Target, a hydrogenase maturation protease from Halorhabdus: MTADRAIVALGNPYRRDDGIGPALVDRLREEGLPSVDCLDLGDAGFDLVHVVADYDAVVIVDAVDFGGDPGEIVVFDPADPATAPDRRGTHGTDPFELLDVATRLSDSTTPIRVVGVQPAETGYGDELSPPVAESLSAGCRTLSETVRSL

Starting binder, an 88-residue minibinder: MVTIRMTDFDGNEQEVELPSVNPEYLHIEVGVMFYYQFKLKIKSAEETELSDGIFEVEIETKDGDIYIFRITIKDNEVDVELEEEIPA

Predicted structure:
Amino acid sequence: MTADRAIVALGNPYRRDDGIGPALVDRLREEGLPSVDCLDLGDAGFDLVHVVADYDAVVIVDAVDFGGDPGEIVVFDPADPATAPDRRGTHGTDPFELLDVATRLSDSTTPIRVVGVQPAETGYGDELSPPVAESLSAGCRTLSETVRSL
Amino acid sequence: MVTIRMTDFDGNEQEVELPSVNPEYLHIEVGVMFYYQFKLKIKSAEETELSDGIFEVEIETKDGDIYIFRITIKDNEVDVELEEEIPA
């Protein structure tokens, strides 16, 4: 049975702190959130567009380099400049470009929030850095609170 | 502003305006427009530059069908034309 809300993890669990999203979703699945699907989408791709179309509210969790201390958590609306942090550049496809195009083309007003965790280390490896690993409990609480507030 | 216009075999059109278009990411814009116009879920999209200002985007649906679009960029207009539909 499909829930009416989704928490969507982006990121690569084999690139150290870029795996924070998947790690958080794994923990939330073990807790079992009522009426919330926890999805691991890896690299954003078109499944992100499909999820936004299929759910009543979406929270995206990913590593976000906003110049904070490692493990620091921010919550923002990706379409609202007043809430968005100054983000440092990333390589490749920007998932927010996918969302921007989808918003312009759809009749949907699905609320979206991003929960970003400041990474420290993103080289090859399957372990989170200590400060990012220490943020797991706070990250799960933030995700639960954020999805409920939508 | 850049206008992207997608046309299918039946002459149906969808149009979107964006502040700018990065040619390296045409598969994103075409893919999203495809989803909303064709109502088919996408497995993947790949782009290939054919010549200066002319691209091809190949979309594979979750059902395995292949859609091939030709994209022509000129000035502030991007024309996206369906060229081929290959059933799974």
């Amino acid at each position: 049975m499909t829930a009416d809300r989704a928490i969507v993890a982006l990121g690569n669990p084999y690139r150290r702190d870029d795996g924070i999203g998947p790690a958080l979703v794994d923990r939330l699945r073990e807790e079992g959130l009522p009426s919330v699907d926890c999805l691991d989408l890896g690299d954003a791709g078109f499944d992100l567009v499909h999820v936004v179309a299929d759910y009543d509210a979406v929270v995206i969790v990913d590593a976000v380099d906003f110049g904070g201390d490692p493990g620091e958590i921010v919550v923002f609306d990706p379409a609202d400049p007043a809430t968005a942090p100054d983000r440092r550049g990333t390589h490749g496809t920007d998932p927010f470009e996918l969302l921007d195009v989808a918003t312009r083309l759809s009749d949907s007003t699905t609320p979206i929030r991003v929960v970003g965790v400041q990474p420290a280390e993103t080289g090859y490896g399957d372990e989170l850095s200590p400060p990012v690993a220490e943020s797991l409990s706070a990250g799960c609480r933030t995700l639960s609170e954020t999805v409920r507030s939508l | 502003m850049v206008t992207i216009r997608m046309t299918d075999f039946d002459g149906n059109e969808q149009e979107v305006e964006l502040p700018s278009v990065n040619p390296e990411y045409l598969h994103i814009e075409v893919g999203v427009m495809f989803y909303y116009q064709f109502k088919l879920k996408i497995k993947s999209a790949e782009e290939t530059e054919l010549s200066d200002g002319i691209f091809e985007v190949e979309i594979e649906t979750k059902d395995g069908d292949i859609y091939i679009f030709r994209i022509t960029i000129k000035d502030n207009e991007v024309d996206v034309e369906l060229e081929e539909e290959i059933p799974a």

The site on the target was mostly helical. Its nonpolar residues F46, V49, A53, L98, V101, A102 and L105 lay among polar and charged ones, including D47, H50, D54, T93, E97, D100 and R104. The binder met it with its first helix, its second strand and nearby residues in loops and the third strand.

All structures and binding effects described here were computed, and none was measured. Each variant was made from, and compared with, the baseline, meaning the best design up to that point. Mutations always refer to the binder.

## Variant 1

The first variant combined V16L, K41H and I42Y. V16 had packed against target R104 and L105. K41 had rested on target H50 and formed a salt bridge with D54, while I42 had touched target F46 and hydrogen-bonded to H50 through its backbone.

The set was predicted to be very harmful, and the starting design remained the baseline. No reliable binding pose emerged. Losing the lysine's charge or crowding position 42 could have been responsible.

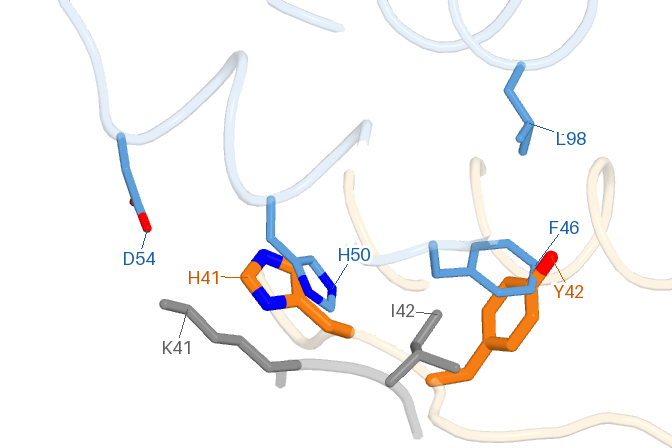
I42Y and K41H overlaid on the baseline pose near target F46, H50, D54 and L98, with old side chains gray, new ones orange and target residues blue. These views use one predicted model apiece and draw its polar contacts as dashes; the text follows the consensus of the predictions, so the two can differ.

## Variant 2

Y25D changed a loop residue that had only grazed target E97, and I42V shortened the side chain lying on target F46.

The pair was computed to be favorable and became the baseline. V42 kept both the F46 contact and the backbone bond to target H50, so a smaller branched residue appeared sufficient. However, D25 put a negative charge near E97, and binder V32 lost touch with target L105. The contacts did not explain the gain.

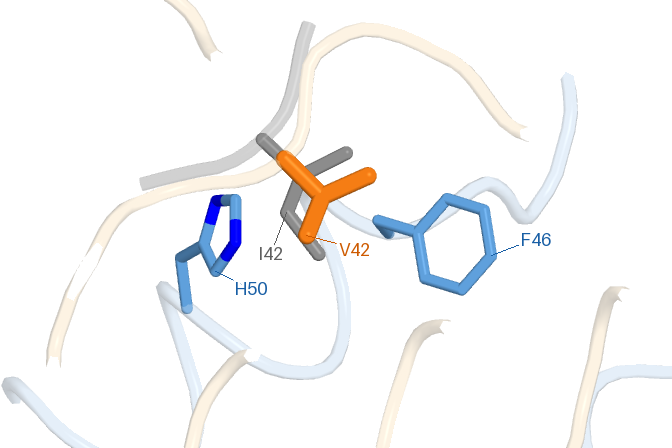
I42V beside target F46 and H50.

## Variant 3

V16L was now joined by L18K and E29Y. On the second strand, V16 had touched target R104 and L105, and L18 had touched V101 and R104. The helix residue E29 had sat near the like-charged target E97.

These mutations were predicted to be helpful, and all were carried forward. L16 extended its packing to target V101, which Y29 also contacted. K18 formed salt bridges with target E97 and D100, despite lying near the positive R104. Binder V32 regained target L105, although Y36 lost V49 and K41 lost its bridge to D54. Better charge matching and fuller coverage of V101 probably outweighed the losses.

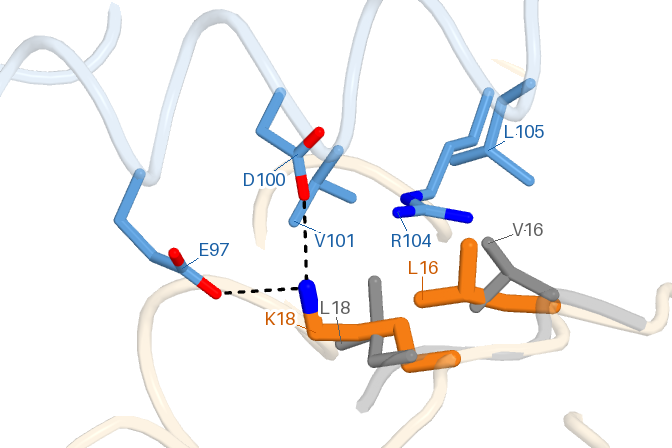
L18K and V16L with target E97, D100, V101, R104 and L105.

## Variant 4

This variant carried E17R, P19L and V32L. E17 had made a backbone hydrogen bond to target R104, which P19 barely reached. V32 had nestled among target F46, V49, V101, A102 and L105.

The combination was computed to be strongly unfavorable and was dropped. L32 added target L98, L19 packed on L105, and R17 both packed on L105 and bonded to its backbone. But the bond to R104 disappeared, binder L16 lost target V101 and R104, and Q14 lost L105. The strand seemed to have been displaced, possibly by extra bulk at position 32.

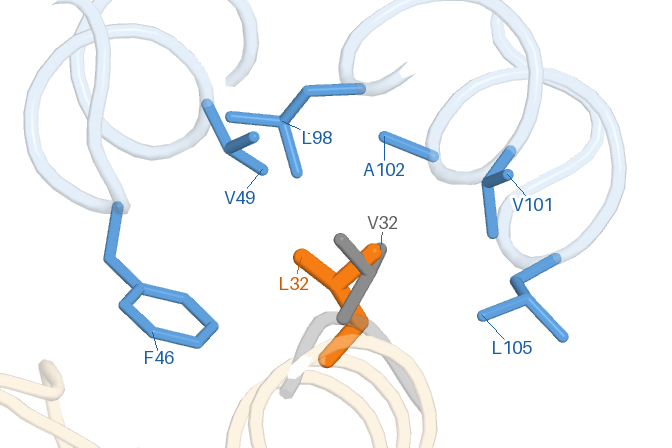
V32L among target F46, V49, L98, V101, A102 and L105.

## Variant 5

L16K, Y35L and K41I came next. L16 had covered target V101, R104 and L105, Y35 had lain against target V49 and H50, and K41 had also touched H50.

Their predicted effect was severely harmful, with no dependable pose, so the baseline stood. A charge on a largely nonpolar patch and the loss of a ring beside H50 were both plausible causes.

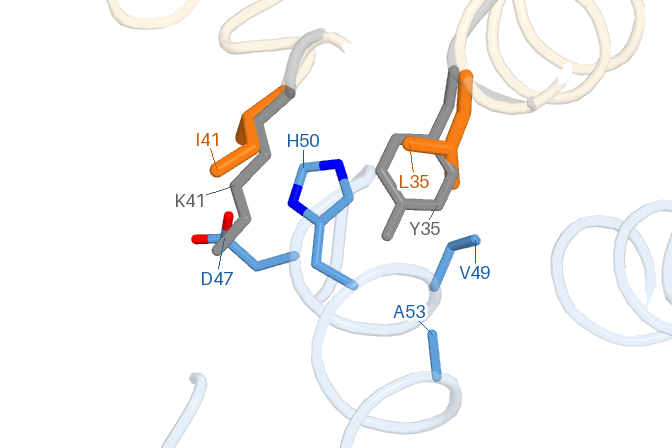
Y35L and K41I placed on the baseline pose near target D47, V49, H50 and A53.

## Variant 6

L16S replaced the leucine on target V101, R104 and L105. With it came D25E, near target E97, and H27I, at a position skimming target F46 and T93.

The variant was computed to be highly unfavorable and was discarded. Neither S16 nor E25 held a steady contact, and I27 only brushed F46. Binder K18 and Y29 moved onto target L105 and I28 onto V101, while the links from Q14 to L105, E17 to R104 and K18 to E97 were lost. Serine was probably too small and polar to hold the strand in place.

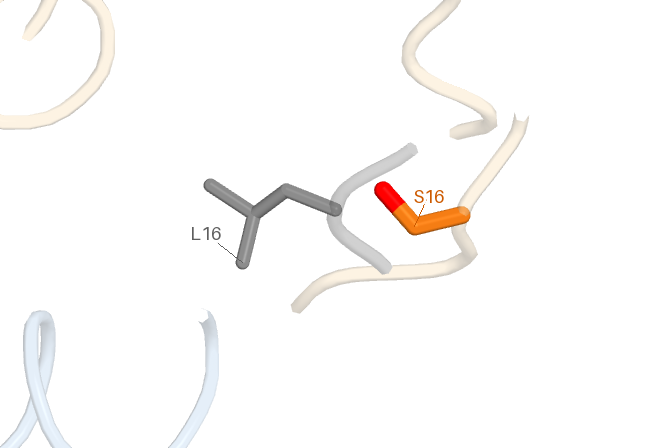
L16S, with the old binder overlaid on the new pose and no target residue near enough to draw.

## Variant 7

G31W, V42L and K62R were introduced together. G31 had scarcely touched target F46, V42 had engaged target F46 and H50, and K62 had formed a salt bridge with target D47.

This set was predicted to be very harmful and was not kept. Its pose was uncertain. Arginine preserved the positive charge, so crowding around F46 by tryptophan or leucine was the simpler explanation.

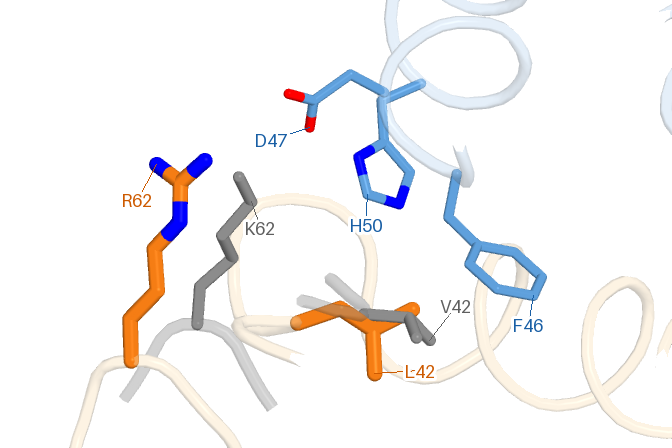
V42L and K62R superimposed on the baseline pose with target F46, D47 and H50.

## Variant 8

Both I28W and Y35K fell in the first helix. I28 had packed against target T93, E97 and L98, and Y35 against target V49 and H50.

The computed effect was strongly unfavorable, leaving the baseline unchanged. No trustworthy pose was found. Tryptophan may have overfilled the space at position 28, and lysine may have been a poor partner for the nonpolar V49.

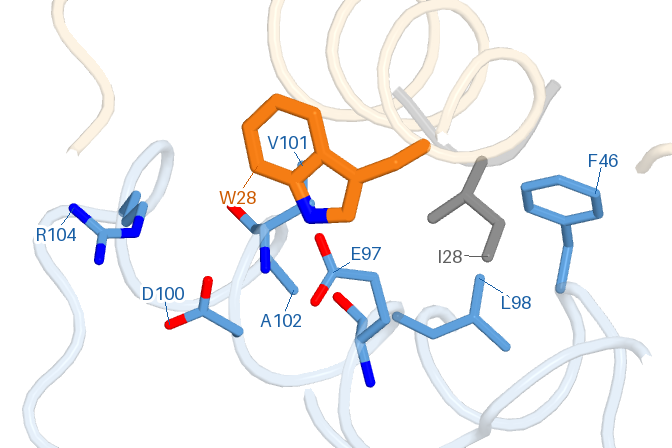
I28W on the baseline pose, with target F46, E97, L98, D100, V101, A102 and R104.

## Variant 9

L16F put a ring in place of the leucine on target V101, R104 and L105. Y35H and K41A altered neighbors of target H50, of which Y35 had also touched V49.

Together they were predicted to be severely harmful and were rejected. Without a reliable pose, the cause remained open. Phenylalanine might have been too bulky, histidine too polar or alanine too short.

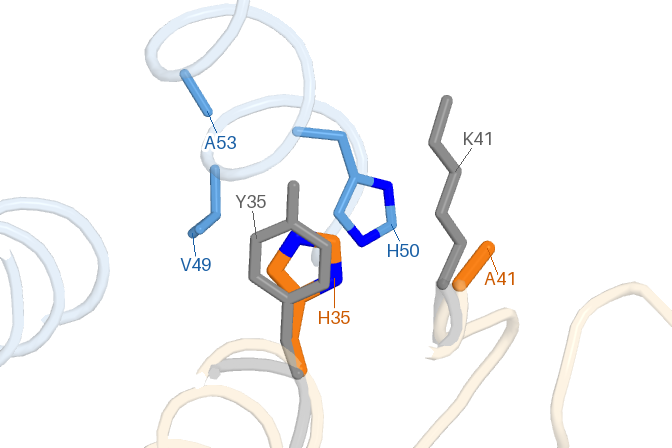
Y35H and K41A overlaid on the baseline pose beside target V49, H50 and A53.

## Variant 10

Y29Q and K41T replaced residues that had packed on target V101 and H50, respectively.

The pair was computed to be unfavorable and was set aside. T41 still touched H50, and Q29 traded V101 for a hydrogen bond to target E97. Binder L16 also lost V101, V32 lost target V49, and K18 no longer lay near R104. The new bond apparently did not repay the reduced nonpolar packing.

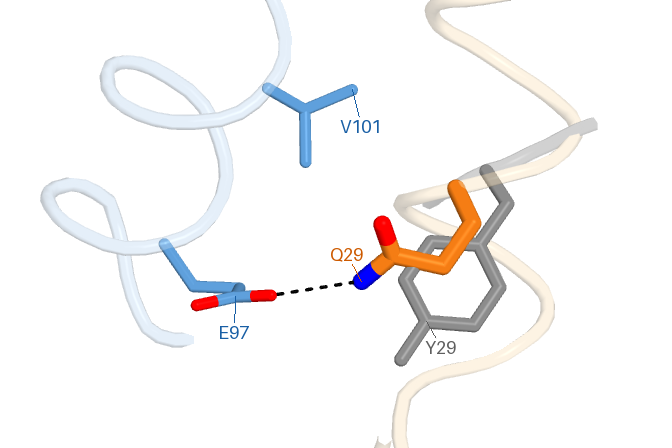
Y29Q with target E97 and V101.

## Variant 11

G31E added an acid at the fringe of target F46. K41R changed the lysine on target H50, and K62H changed the one paired with target D47.

Predicted to be very harmful, these mutations were not retained. The binder had no well-defined pose. Histidine, being mostly neutral, would be expected to weaken the pairing with D47, and glutamate may have suited F46 poorly.

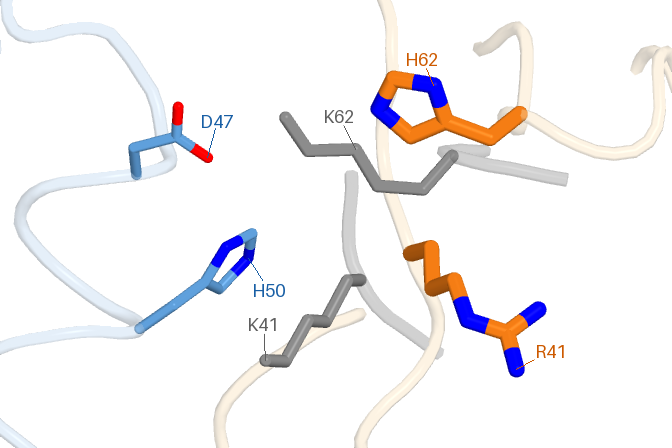
K41R and K62H placed on the baseline pose near target D47 and H50.

## Variant 12

K41N and V42F changed adjacent loop residues. K41 had lain on target H50, while V42 had packed on target F46 and bonded to H50 through its backbone.

The result was computed to be strongly unfavorable, and the baseline held. N41 hydrogen-bonded to H50 and F42 still touched F46, but the backbone bond was gone. A large residue at position 42 may have distorted the loop, consistent with the tyrosine and leucine variants.

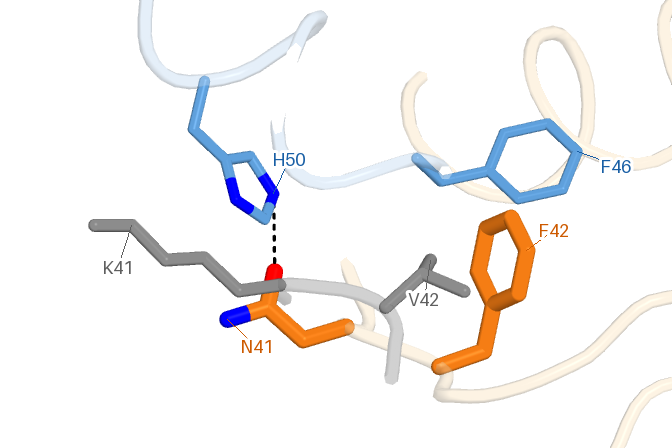
V42F and K41N beside target F46 and H50.

## Variant 13

E17Q altered the residue whose backbone had bonded to target R104, and Y35G removed the ring from target V49 and H50.

The mutations were predicted to be harmful and were left behind. Q17 only grazed R104, and G35 made no lasting contact. Binder V32 lost V49 and V42 lost its bond to H50, although H27 gained a hydrogen bond to the backbone of target G92. The ring may therefore have helped to seat its neighbors.

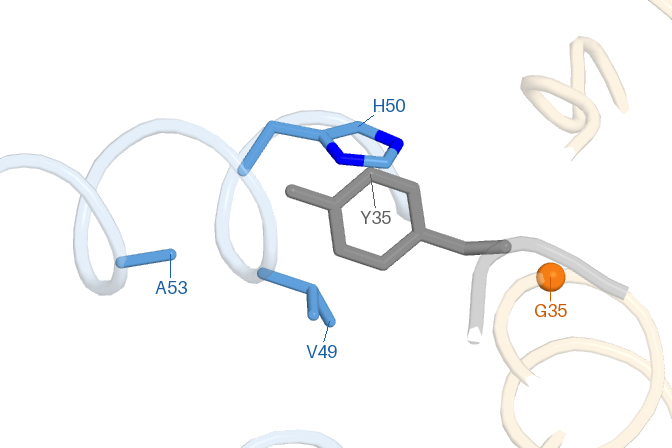
Y35G with target V49, H50 and A53.

## Variant 14

L16K placed a charge where leucine had covered target V101, R104 and L105. K41E reversed the charge beside target H50.

This pair was computed to be highly unfavorable and was dropped. K16 kept L105 and formed a salt bridge with target D107, while E41 stayed on H50 but faced the like-charged target D54. The surrounding contacts rearranged as in variant 6, including the loss of the binder's links from E17 to target R104 and from K18 to E97. Since both variants replaced L16, that leucine probably helped to set the binder's alignment.

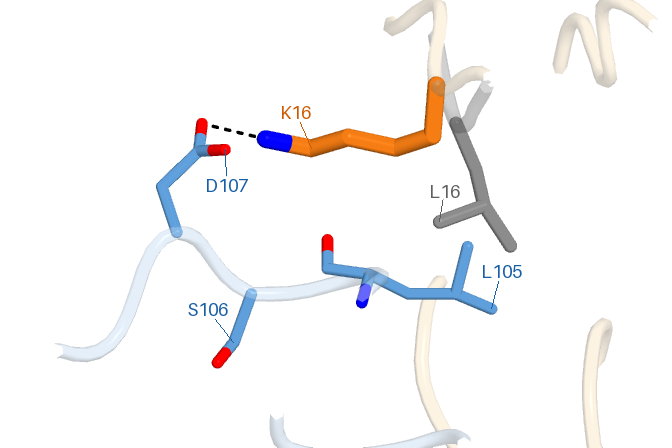
L16K near target L105, S106 and D107, with the old binder overlaid on the new pose.

## Variant 15

This variant combined Q14L, H27F and Y35F. Q14 had packed on target L105, H27 had lightly touched target F46 and T93, and Y35 had rested on target V49 and H50.

The set was predicted to be helpful and became the baseline. L14 stayed on L105, F27 packed against T93, and F35 added target A53 to the tyrosine's contacts. Binder K41 recovered its salt bridge with target D54. Each mutation made a side chain less polar, which probably suited these surfaces, though their contributions could not be separated.

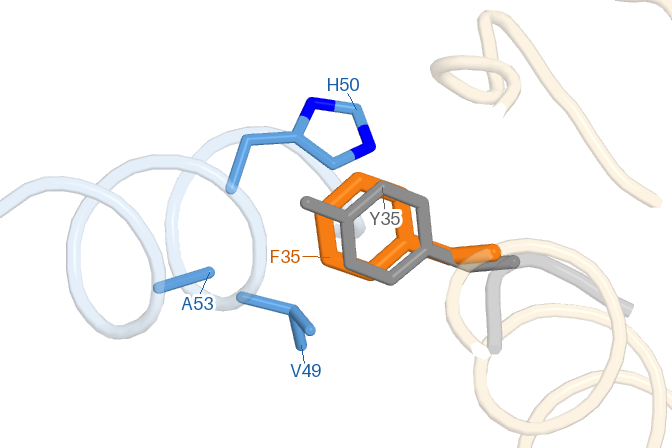
Y35F against target V49, H50 and A53.

## Variant 16

F27W enlarged the ring on target T93, and F35L removed the ring on target V49, H50 and A53. K62P replaced the partner of target D47.

The combination was computed to be strongly unfavorable and was not adopted. W27 added target F46, and binder Y29 bonded to target E97. However, L35 fell short of A53 and P62 made no stable contact. Binder I28 also lost T93, V32 lost V49, and K41 lost its bridge to D54. Thinner packing and the missing salt bridges were the likely costs.

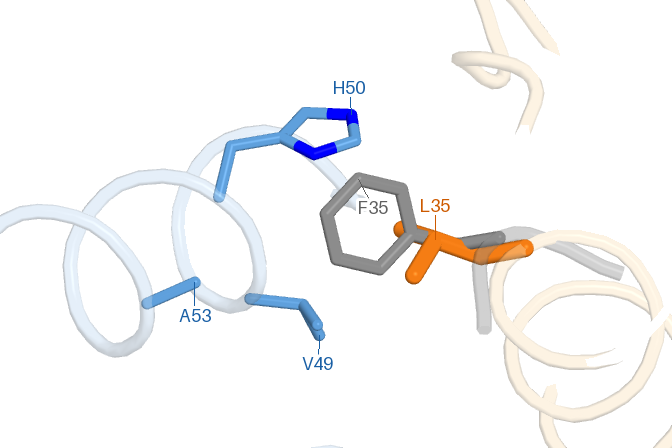
F35L with target V49, H50 and A53.

## Variant 17

L16R, D25N and S44G were made together. L16 had packed on target V101, R104 and L105, D25 had sat near target E97, and S44 had just brushed target F46.

The predicted effect was very harmful, so the baseline was retained. No credible pose emerged. Although asparagine removed an acid near E97, arginine at position 16 may have been repelled by R104 and matched the nonpolar patch poorly.

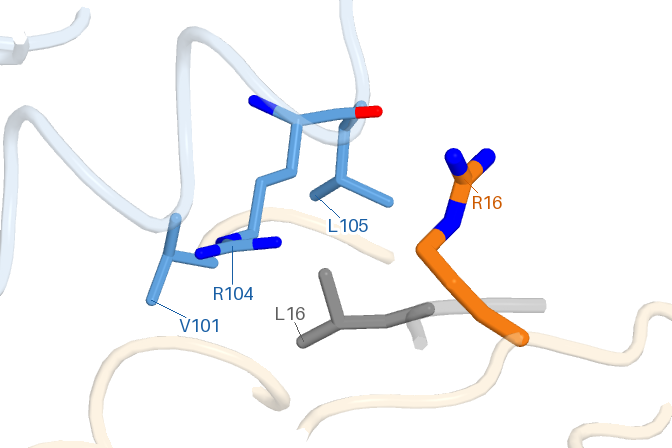
L16R superimposed on the baseline pose near target V101, R104 and L105.

## Variant 18

K41R, A45G and K62H were combined. K41 had contacted target H50 and D54, A45 had packed on target F46, and K62 had paired with target D47.

The variant was computed to be severely unfavorable and was rejected, having no reliable pose. It shared K41R and K62H with variant 11, which cast suspicion on one or both, though glycine also removed the methyl group that had touched F46.

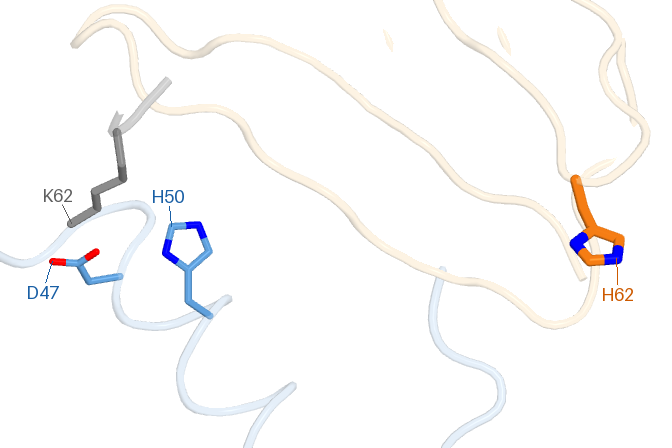
K62H overlaid on the baseline pose with target D47 and H50.

## The resulting design

The best design overall was variant 15: MVTIRMTDFDGNELELEKPSVNPEDLFIYVGVMFFYQFKLKVKSAEETELSDGIFEVEIETKDGDIYIFRITIKDNEVDVELEEEIPA

It carried Q14L, V16L, L18K, Y25D, H27F, E29Y, Y35F and I42V. It was computed to be far more favorable than the starting binder, and its interface was predicted with confidence.

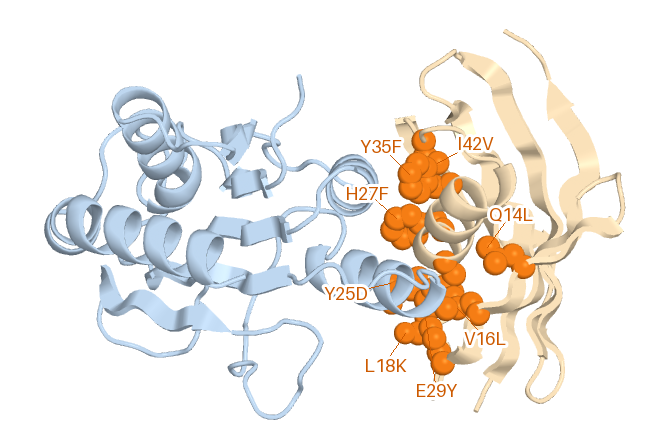
The whole final complex, with the target pale blue, the binder pale orange and side chains that differ from the start as orange spheres.

## What the predictions favored

No mutation was tested alone, so these preferences are inferences. The predictions favored nonpolar coverage of target V101, A102 and L105, supplied by binder L14, L16, Y29, V32, M33 and Y36. Position 16 did best with leucine, and every variant with a charged, small polar or aromatic residue there fared much worse. Binder F27 and I28 covered target T93, with I28 also reaching L98. Against target V49, H50 and A53, the preferred residue at position 35 was a large aromatic one, phenylalanine in the best design. Around target F46, compact residues were favored at binder positions 31, 32, 42 and 45.

At the edges, the predictions favored lysines facing the target's acids: K18 with E97 and D100, K41 with D54, and K62 with D47. Every variant that replaced K41 or K62 lost ground, even with arginine. The best design also kept backbone hydrogen bonds from binder E17 to target R104 and from V42 to H50.

The changes to avoid were polar substitutions on the nonpolar patches, extra bulk at positions 28, 31, 32 and 42, and new contacts gained at the expense of the existing packing and backbone bonds.